Interviewer: The target is the TusA-related sulfurtransferase of Clostridium gasigenes: MILIDGRGLSCPQPVVLTKKGLVEDKKGIDILVDCNTAKQNIIRYCEGVGYKVTIESKDEDILLKIRK

The starting nanobody, numbered sequentially, is: QVQLVESGGGLVQAGGSLRLSCAASGLALSDKITGWFRQAPGKEREFVAAIFRVGFTSYADSVKGRFTISRDNSKNTQYLQMNSLKPEDTAVYYCAAVDGLIFRSDDSNAYWGQGTQVTVSS

Predicted complex (target, then binder):
């Protein structure tokens, strides 16, 4: 299990961290982001490679729970 | 010097409850990802629960609905409330905190406590 705080990163970086985390732990990861572009890109990538994404939001912060 | 000190472990009957505490010194938990891992004899250390800097929580599927992680920033202490305990919850429970962006069970950048034994008897 890997948990990643991706807030404050430029929009491509959270997707890069997601890809790397899923290589290291194929069962899934949690990643926190603070922009909608990063959220949408992570969802698109993860669903395209066979993961399910559950989302929790509070204010501008978005936690993505990524599971097979 | 950073220290994480766990307390509140012990022997409890199945169905019972325990509350673990982890008091930190030398670092502030409020700006970290912090949480709990556990290790049973002969098994790999496994994730139990974590709390992010902004208060989001994550739980292992095996403990969802039974365990609750919380943090009291004024005391620089995190807690794990464990309810409906089962014999399979028997393990050494470790407090952990990461001074960085990534929280993982084998991260050399993580701070770890010495562990507290939880034993659940049937």
């Amino acid at each position: 299990m890997i948990l990643i705080d991706g807030r404050g990163l430029s929009c491509p970086q959270p997707v890069v961290l997601t890809k790397k985390g899923l290589v290291e732990d194929k069962k899934g990861i949690d990643i926190l982001v603070d922009c909608n572009t990063a959220k949408q890109n992570i969802i698109r990538y993860c669903e395209g490679v066979g993961y399910k994404v559950t989302i929790e939001s509070k204010d501008e912060d978005i936690l993505l729970k990524i599971r097979k | 010097q950073v220290q994480l000190v766990e307390s509140g472990g012990g022997l409890v009957q199945a169905g019972g409850s325990l509350r673990l505490s982890c008091a930190a010194s030398g670092l502030a938990l409020s700006d970290k990802i912090t949480g709990w891992f556990r290790q049973a004899p002969g098994k790999e250390r496994e994730f139990v629960a974590a709390i992010f800097r902004v208060g989001f929580t994550s739980y292992a599927d095996s403990v969802k609905g039974r365990f609750t992680i919380s943090r009291d920033n004024s005391k620089n202490t995190q807690y794990l409330q464990m309810n409906s305990l089962k014999p399979e919850d028997t393990a050494v429970y470790y407090c952990a905190a990461v001074d960085g962006l990534i929280f993982r069970s084998d991260d050399s950048n993580a701070y770890w406590g010495q562990g507290t034994q939880v034993t659940v008897s049937s």

Designer: All structures and effects on binding here are computed estimates, untested by experiment.

Interviewer: The first candidate is I33A in CDR1, where isoleucine grazes target L3 and D5. Does it gain or lose affinity?

Designer: It loses predicted affinity. Alanine makes no lasting contact, suggesting that even loosely packed bulk helps here. The starting design remains the parent.

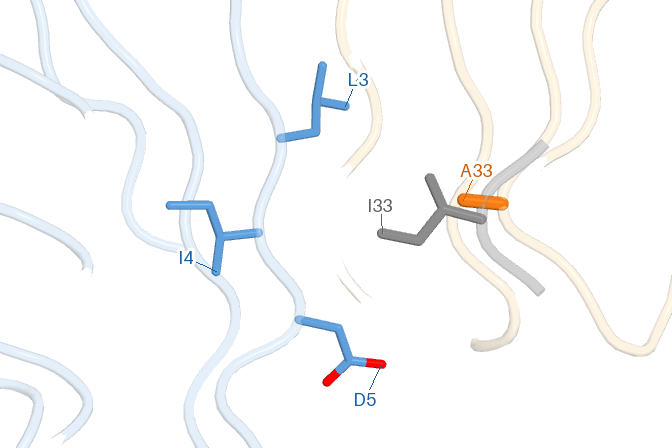
I33A near target L3, I4 and D5, with the old side chain gray, the new orange and target residues blue. The close-ups each come from a single predicted structure, whose polar contacts are dashed; the description keeps to bonds found in a majority of the models.

Interviewer: Imagine only L101I, in CDR3, where leucine shares a backbone hydrogen bond with target D5. How does affinity compare?

Designer: Predicted affinity is higher, making this the parent. Isoleucine keeps the bond and also rests against D5, which may outweigh losing binder R53's salt bridge to that residue.

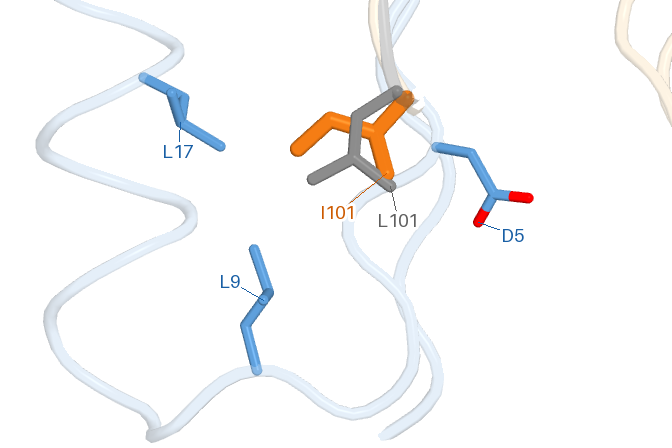
L101I near target D5, L9 and L17.

Interviewer: F52Y and F56I alter CDR2. F52 touches target L3, I4, D5, L32 and L63; F56 covers target L32, E56, S57, K58, D61 and L63. Does this attach better?

Designer: No, it is predicted to attach less well. Y52 loses target L3 and I4, and I56 reaches only L32 and D61. Reduced packing is a likely cause, though neither substitution is isolated.

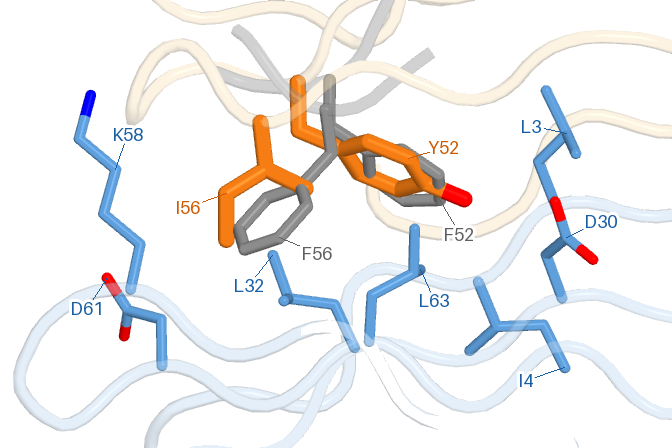
F52Y and F56I near target L3, L32, D61 and L63.

Interviewer: F52A and F56L replace those same rings, while CDR3's R104Y replaces a salt bridge to target E24. True or false: binding stays about equal?

Designer: False; predicted binding is far worse. No reliable bound arrangement emerges, so contacts cannot explain it. Removing both rings plausibly sacrifices too much hydrophobic surface.

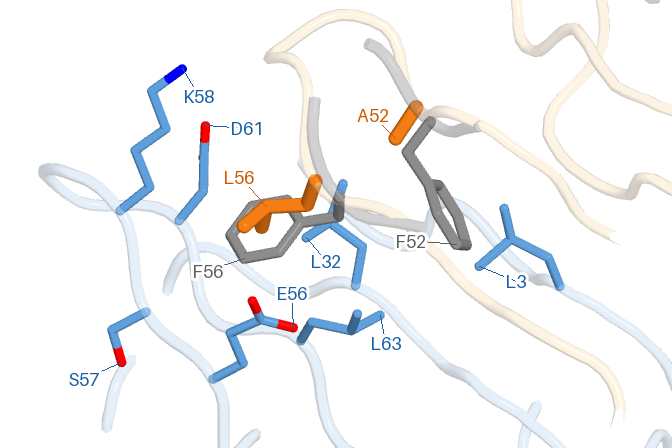
F52A and F56L near target L3, L32 and L63.

Interviewer: F52I replaces the ring on the target's leucines. F103P, in CDR3, replaces a residue that lies against target L3 and hydrogen-bonds to its backbone. Tighter or looser?

Designer: Far looser, by prediction, and the binder's placement is uncertain. Proline lacks an amide hydrogen and could disrupt backbone pairing, but losing F52 may also matter.

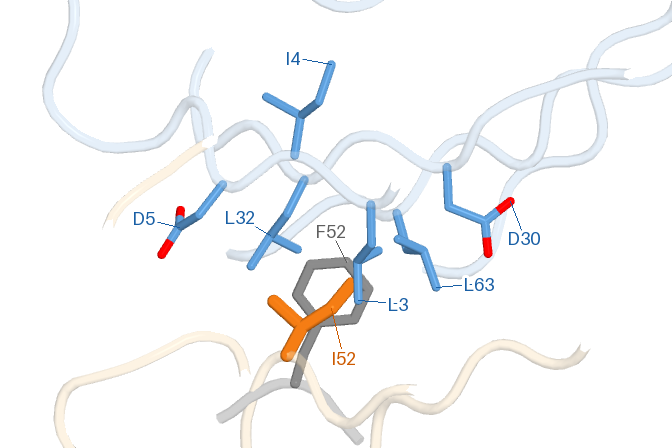
F52I near target L3, L32 and L63.

Interviewer: I101L, F103L and D106S change CDR3 residues that touch target D5, touch target L3 and sit near the like-charged target E24, respectively. Is affinity gained or lost?

Designer: Neither; predicted affinity is conserved, and the parent stays. L101 keeps only its backbone bond, L103 preserves both contacts with L3, and S106 has no stable partner. Relieved repulsion might offset lost packing.

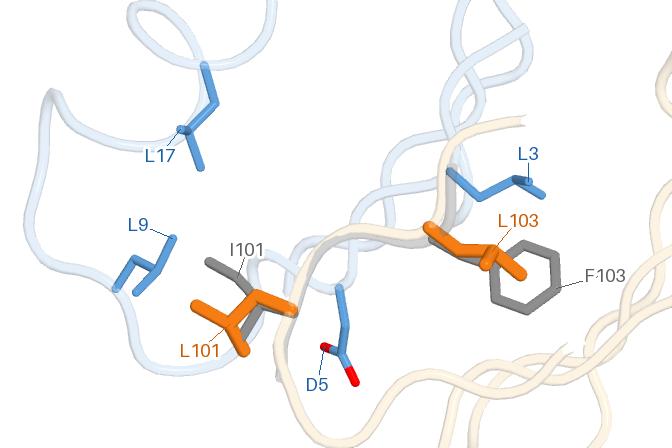
I101L and F103L near target L3 and D5.

Interviewer: Imagine F56V, Y59F and R104Y. F56 spans the patch around target L32, CDR2's Y59 has no regular contact, and R104 pairs with target E24. How does affinity compare?

Designer: It is predicted to be comparable, so the parent stays. V56 touches just target L32 and D61, F59's backbone bonds to target K65, and Y104 meets target I2. New salt bridges, including binder R53 to target D5, may compensate for the losses.

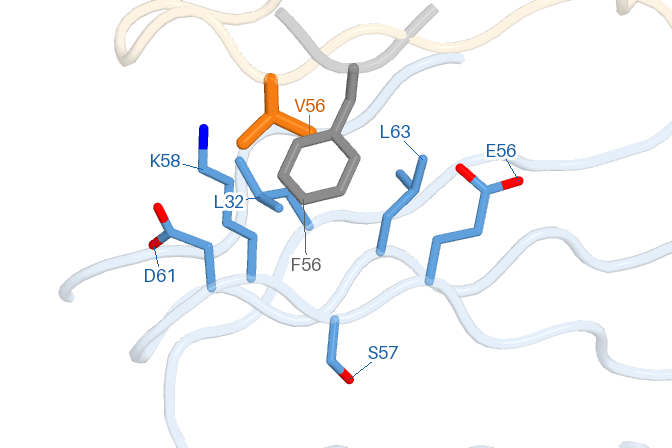
F56V near target L32, D61 and L63.

Interviewer: F56Q and F103L replace the rings on that L32 patch and on target L3. Does this attach better?

Designer: No, about as before in the predictions, and neither is kept. Q56 still reaches target L32 and L63, while L103 retains the L3 contacts. Both rings seem replaceable here, perhaps helped by a new salt bridge from binder K64 to target E56.

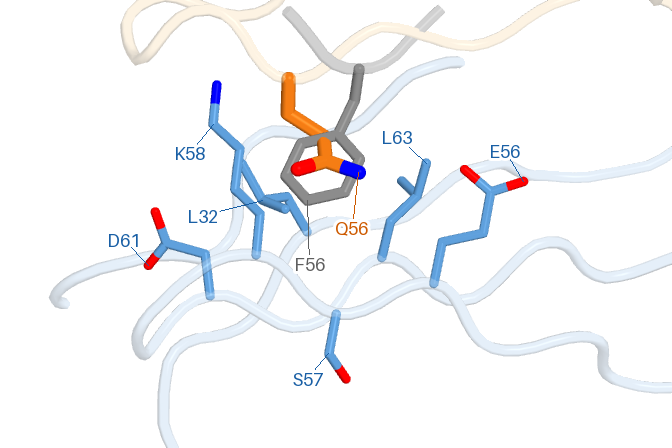
F56Q near target L32, E56 and L63.

Interviewer: F103H and R104I change the residues bonded to target L3 and E24. True or false: this binds about as well as the parent?

Designer: False; modelled binding is worse. H103 shifts to target I2 and I104 to target L3, losing the backbone bond and salt bridge. An earlier candidate tolerates losing that bridge, so disturbed backbone pairing seems the likelier cause.

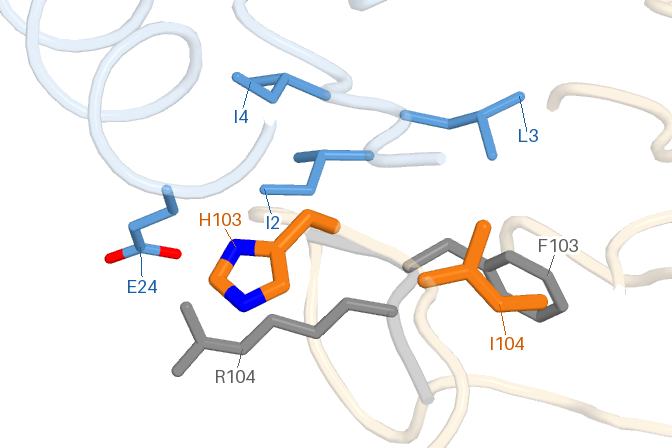
F103H and R104I near target I2, L3 and E24.

Interviewer: Take V54S in CDR2, where valine's backbone bonds to target K58, with R104K at the bridge to target E24. Tighter or looser?

Designer: Tighter, as computed, and both enter the parent. S54 touches target R7 and hydrogen-bonds to target D61; K104 keeps the bridge and adds target I2. Binder R53, D61 and K64 gain salt bridges to target D5, K65 and E56, respectively. Better polar pairing may explain the joint gain.

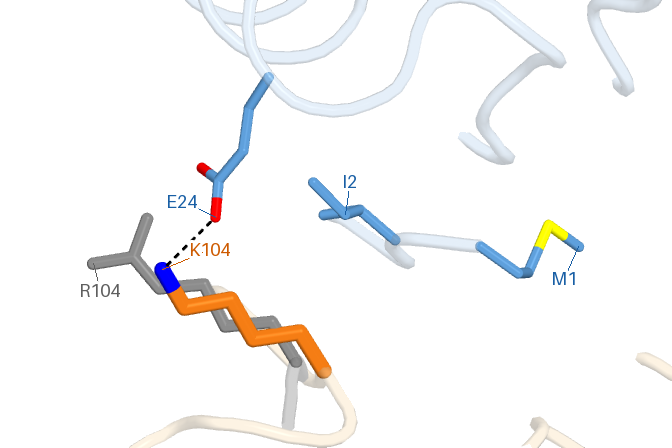
R104K near target M1, I2 and E24.

Interviewer: Now F52D alone, where phenylalanine contacts target L3, D5, L32 and L63. Does it gain or lose affinity?

Designer: It loses a great deal of predicted affinity. Aspartate bridges to target R7 and still touches L32, but gives up L3 and L63 and sits near the negative D5. Lost hydrophobic cover and repulsion probably outweigh the bridge.

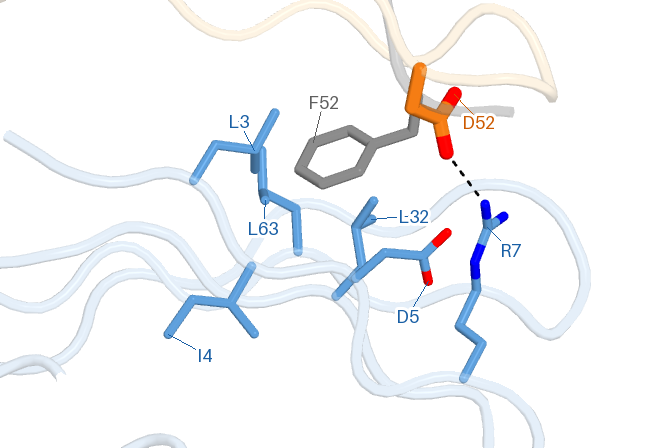
F52D near target L3, D5, R7 and L32.

Interviewer: Imagine S30R, I33F and F103L. In CDR1, S30 has no stable contact and I33 brushes target D5; F103 packs and bonds with target L3. How does affinity compare?

Designer: Predicted affinity is higher, and all three carry forward. F33 lies across target L3, I4 and D5, R30 finds no partner, and L103 keeps the backbone bond. Binder R53 also engages D5 more fully. The added packing may help, but no substitution earns sole credit.

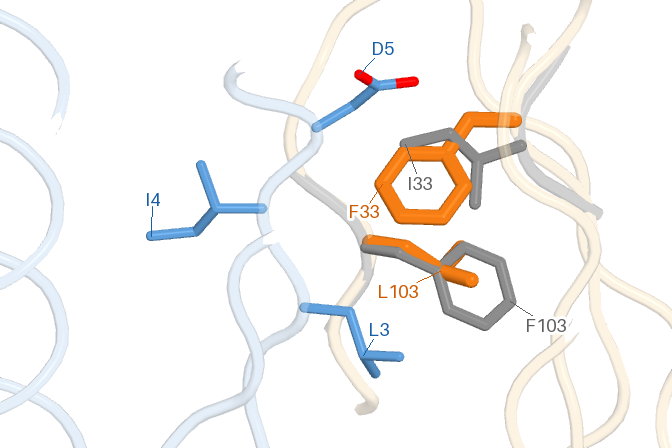
I33F and F103L near target L3, I4 and D5.

Interviewer: Consider I102Y and L103W in CDR3. I102 skims target I2 and L3, and L103 bonds to L3's backbone. Does this attach better?

Designer: No, it is expected to attach far less well. Yet Y102 touches target I2, I4, K20, G21 and E24, hydrogen-bonding to E24, and W103 keeps the backbone bond. The contacts don't explain this loss.

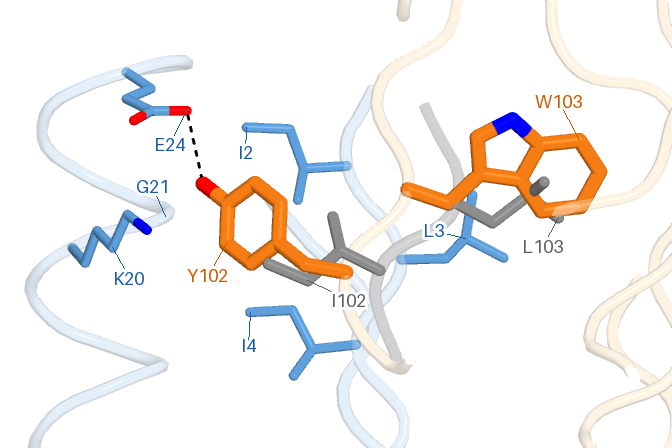
I102Y and L103W near target I2, L3, K20 and E24.

Interviewer: F33W and F52L change the rings covering target L3 through D5 and, for F52, also L32 and L63. True or false: binding is about equal?

Designer: False; predicted binding is much worse. W33 trades target D5 for L63, L52 retains only L32, and binder R53 loses some hold on D5. A larger ring at 33 apparently cannot make up for a smaller residue at 52, and may itself hurt.

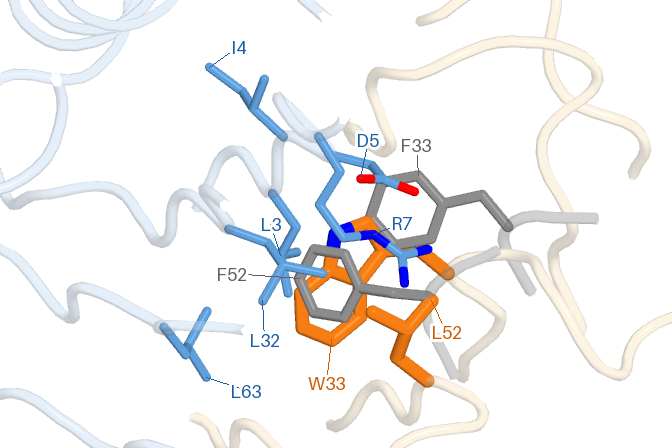
F33W and F52L near target L3, D5, L32 and L63.

Interviewer: Take S54T, F56M and D106G. S54 meets target R7 and D61, F56 covers the L32 patch, and D106 now lacks a steady partner. Tighter or looser?

Designer: Looser, by prediction. T54 keeps serine's contacts, M56 exchanges target D61 for S57, and G106 stays unengaged. These small shifts leave the cause unclear, though glycine might make CDR3 too flexible.

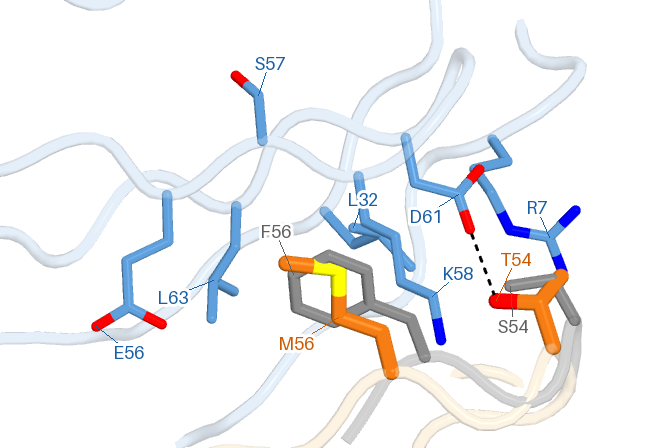
S54T and F56M near target R7, L32 and D61.

Interviewer: F33L and F56M replace the rings on target L3 through D5 and the L32 patch; S108E changes a CDR3 residue without stable contacts. Is affinity gained or lost?

Designer: Neither; computed affinity is conserved, and the parent stays. L33 only grazes target L3, M56 keeps phenylalanine's partners, and E108 has none. Gains elsewhere, including binder F52 against target I4, may compensate.

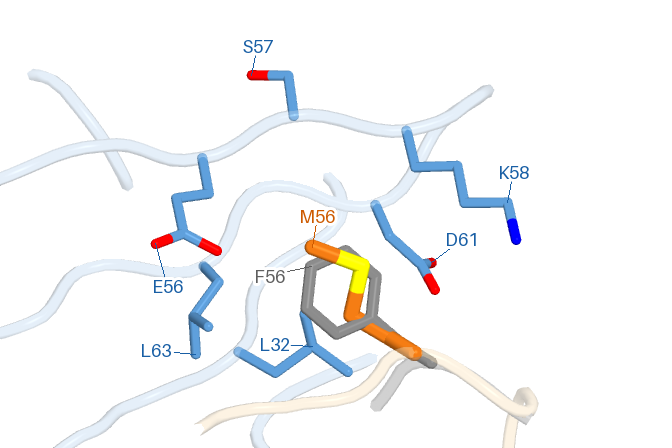
F56M near target L32, K58 and L63.

Interviewer: Which design is best overall?

Designer: The one carrying S30R, I33F, V54S, L101I, F103L and R104K, with a confidently modelled interface and far better predicted binding than the start: QVQLVESGGGLVQAGGSLRLSCAASGLALRDKFTGWFRQAPGKEREFVAAIFRSGFTSYADSVKGRFTISRDNSKNTQYLQMNSLKPEDTAVYYCAAVDGIILKSDDSNAYWGQGTQVTVSS

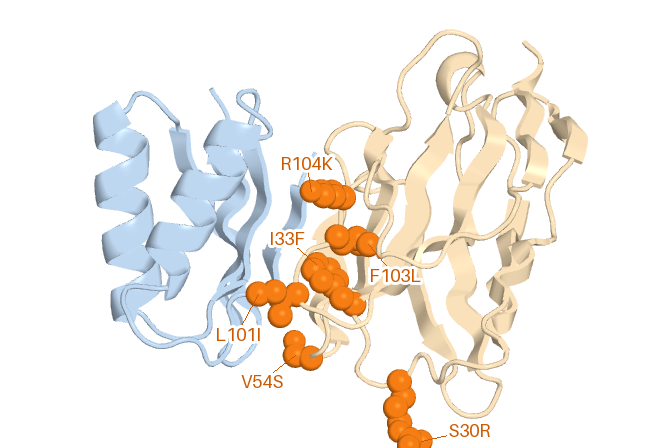
The final complex, with the target pale blue, the binder pale orange and substituted side chains as orange spheres.

Interviewer: What does this target want from a binder?

Designer: The predictions favor phenylalanine at binder position 52, covering target L3, L32 and L63, and backbone pairing from binder 101 and 103 to target D5 and L3. Isoleucine suits 101, and leucine or phenylalanine suits 103. Position 33 prefers a hydrophobic side chain larger than alanine, while 56 tolerates several replacements in combination. Around this core, they favor binder S54 near target D61 and positive residues at 53 and 104 facing target D5 and E24.

They disfavor every candidate that replaces F52, including aspartate alone, along with combinations putting proline or histidine at 103 or large aromatics at both 102 and 103. More contacts alone do not guarantee better predicted binding.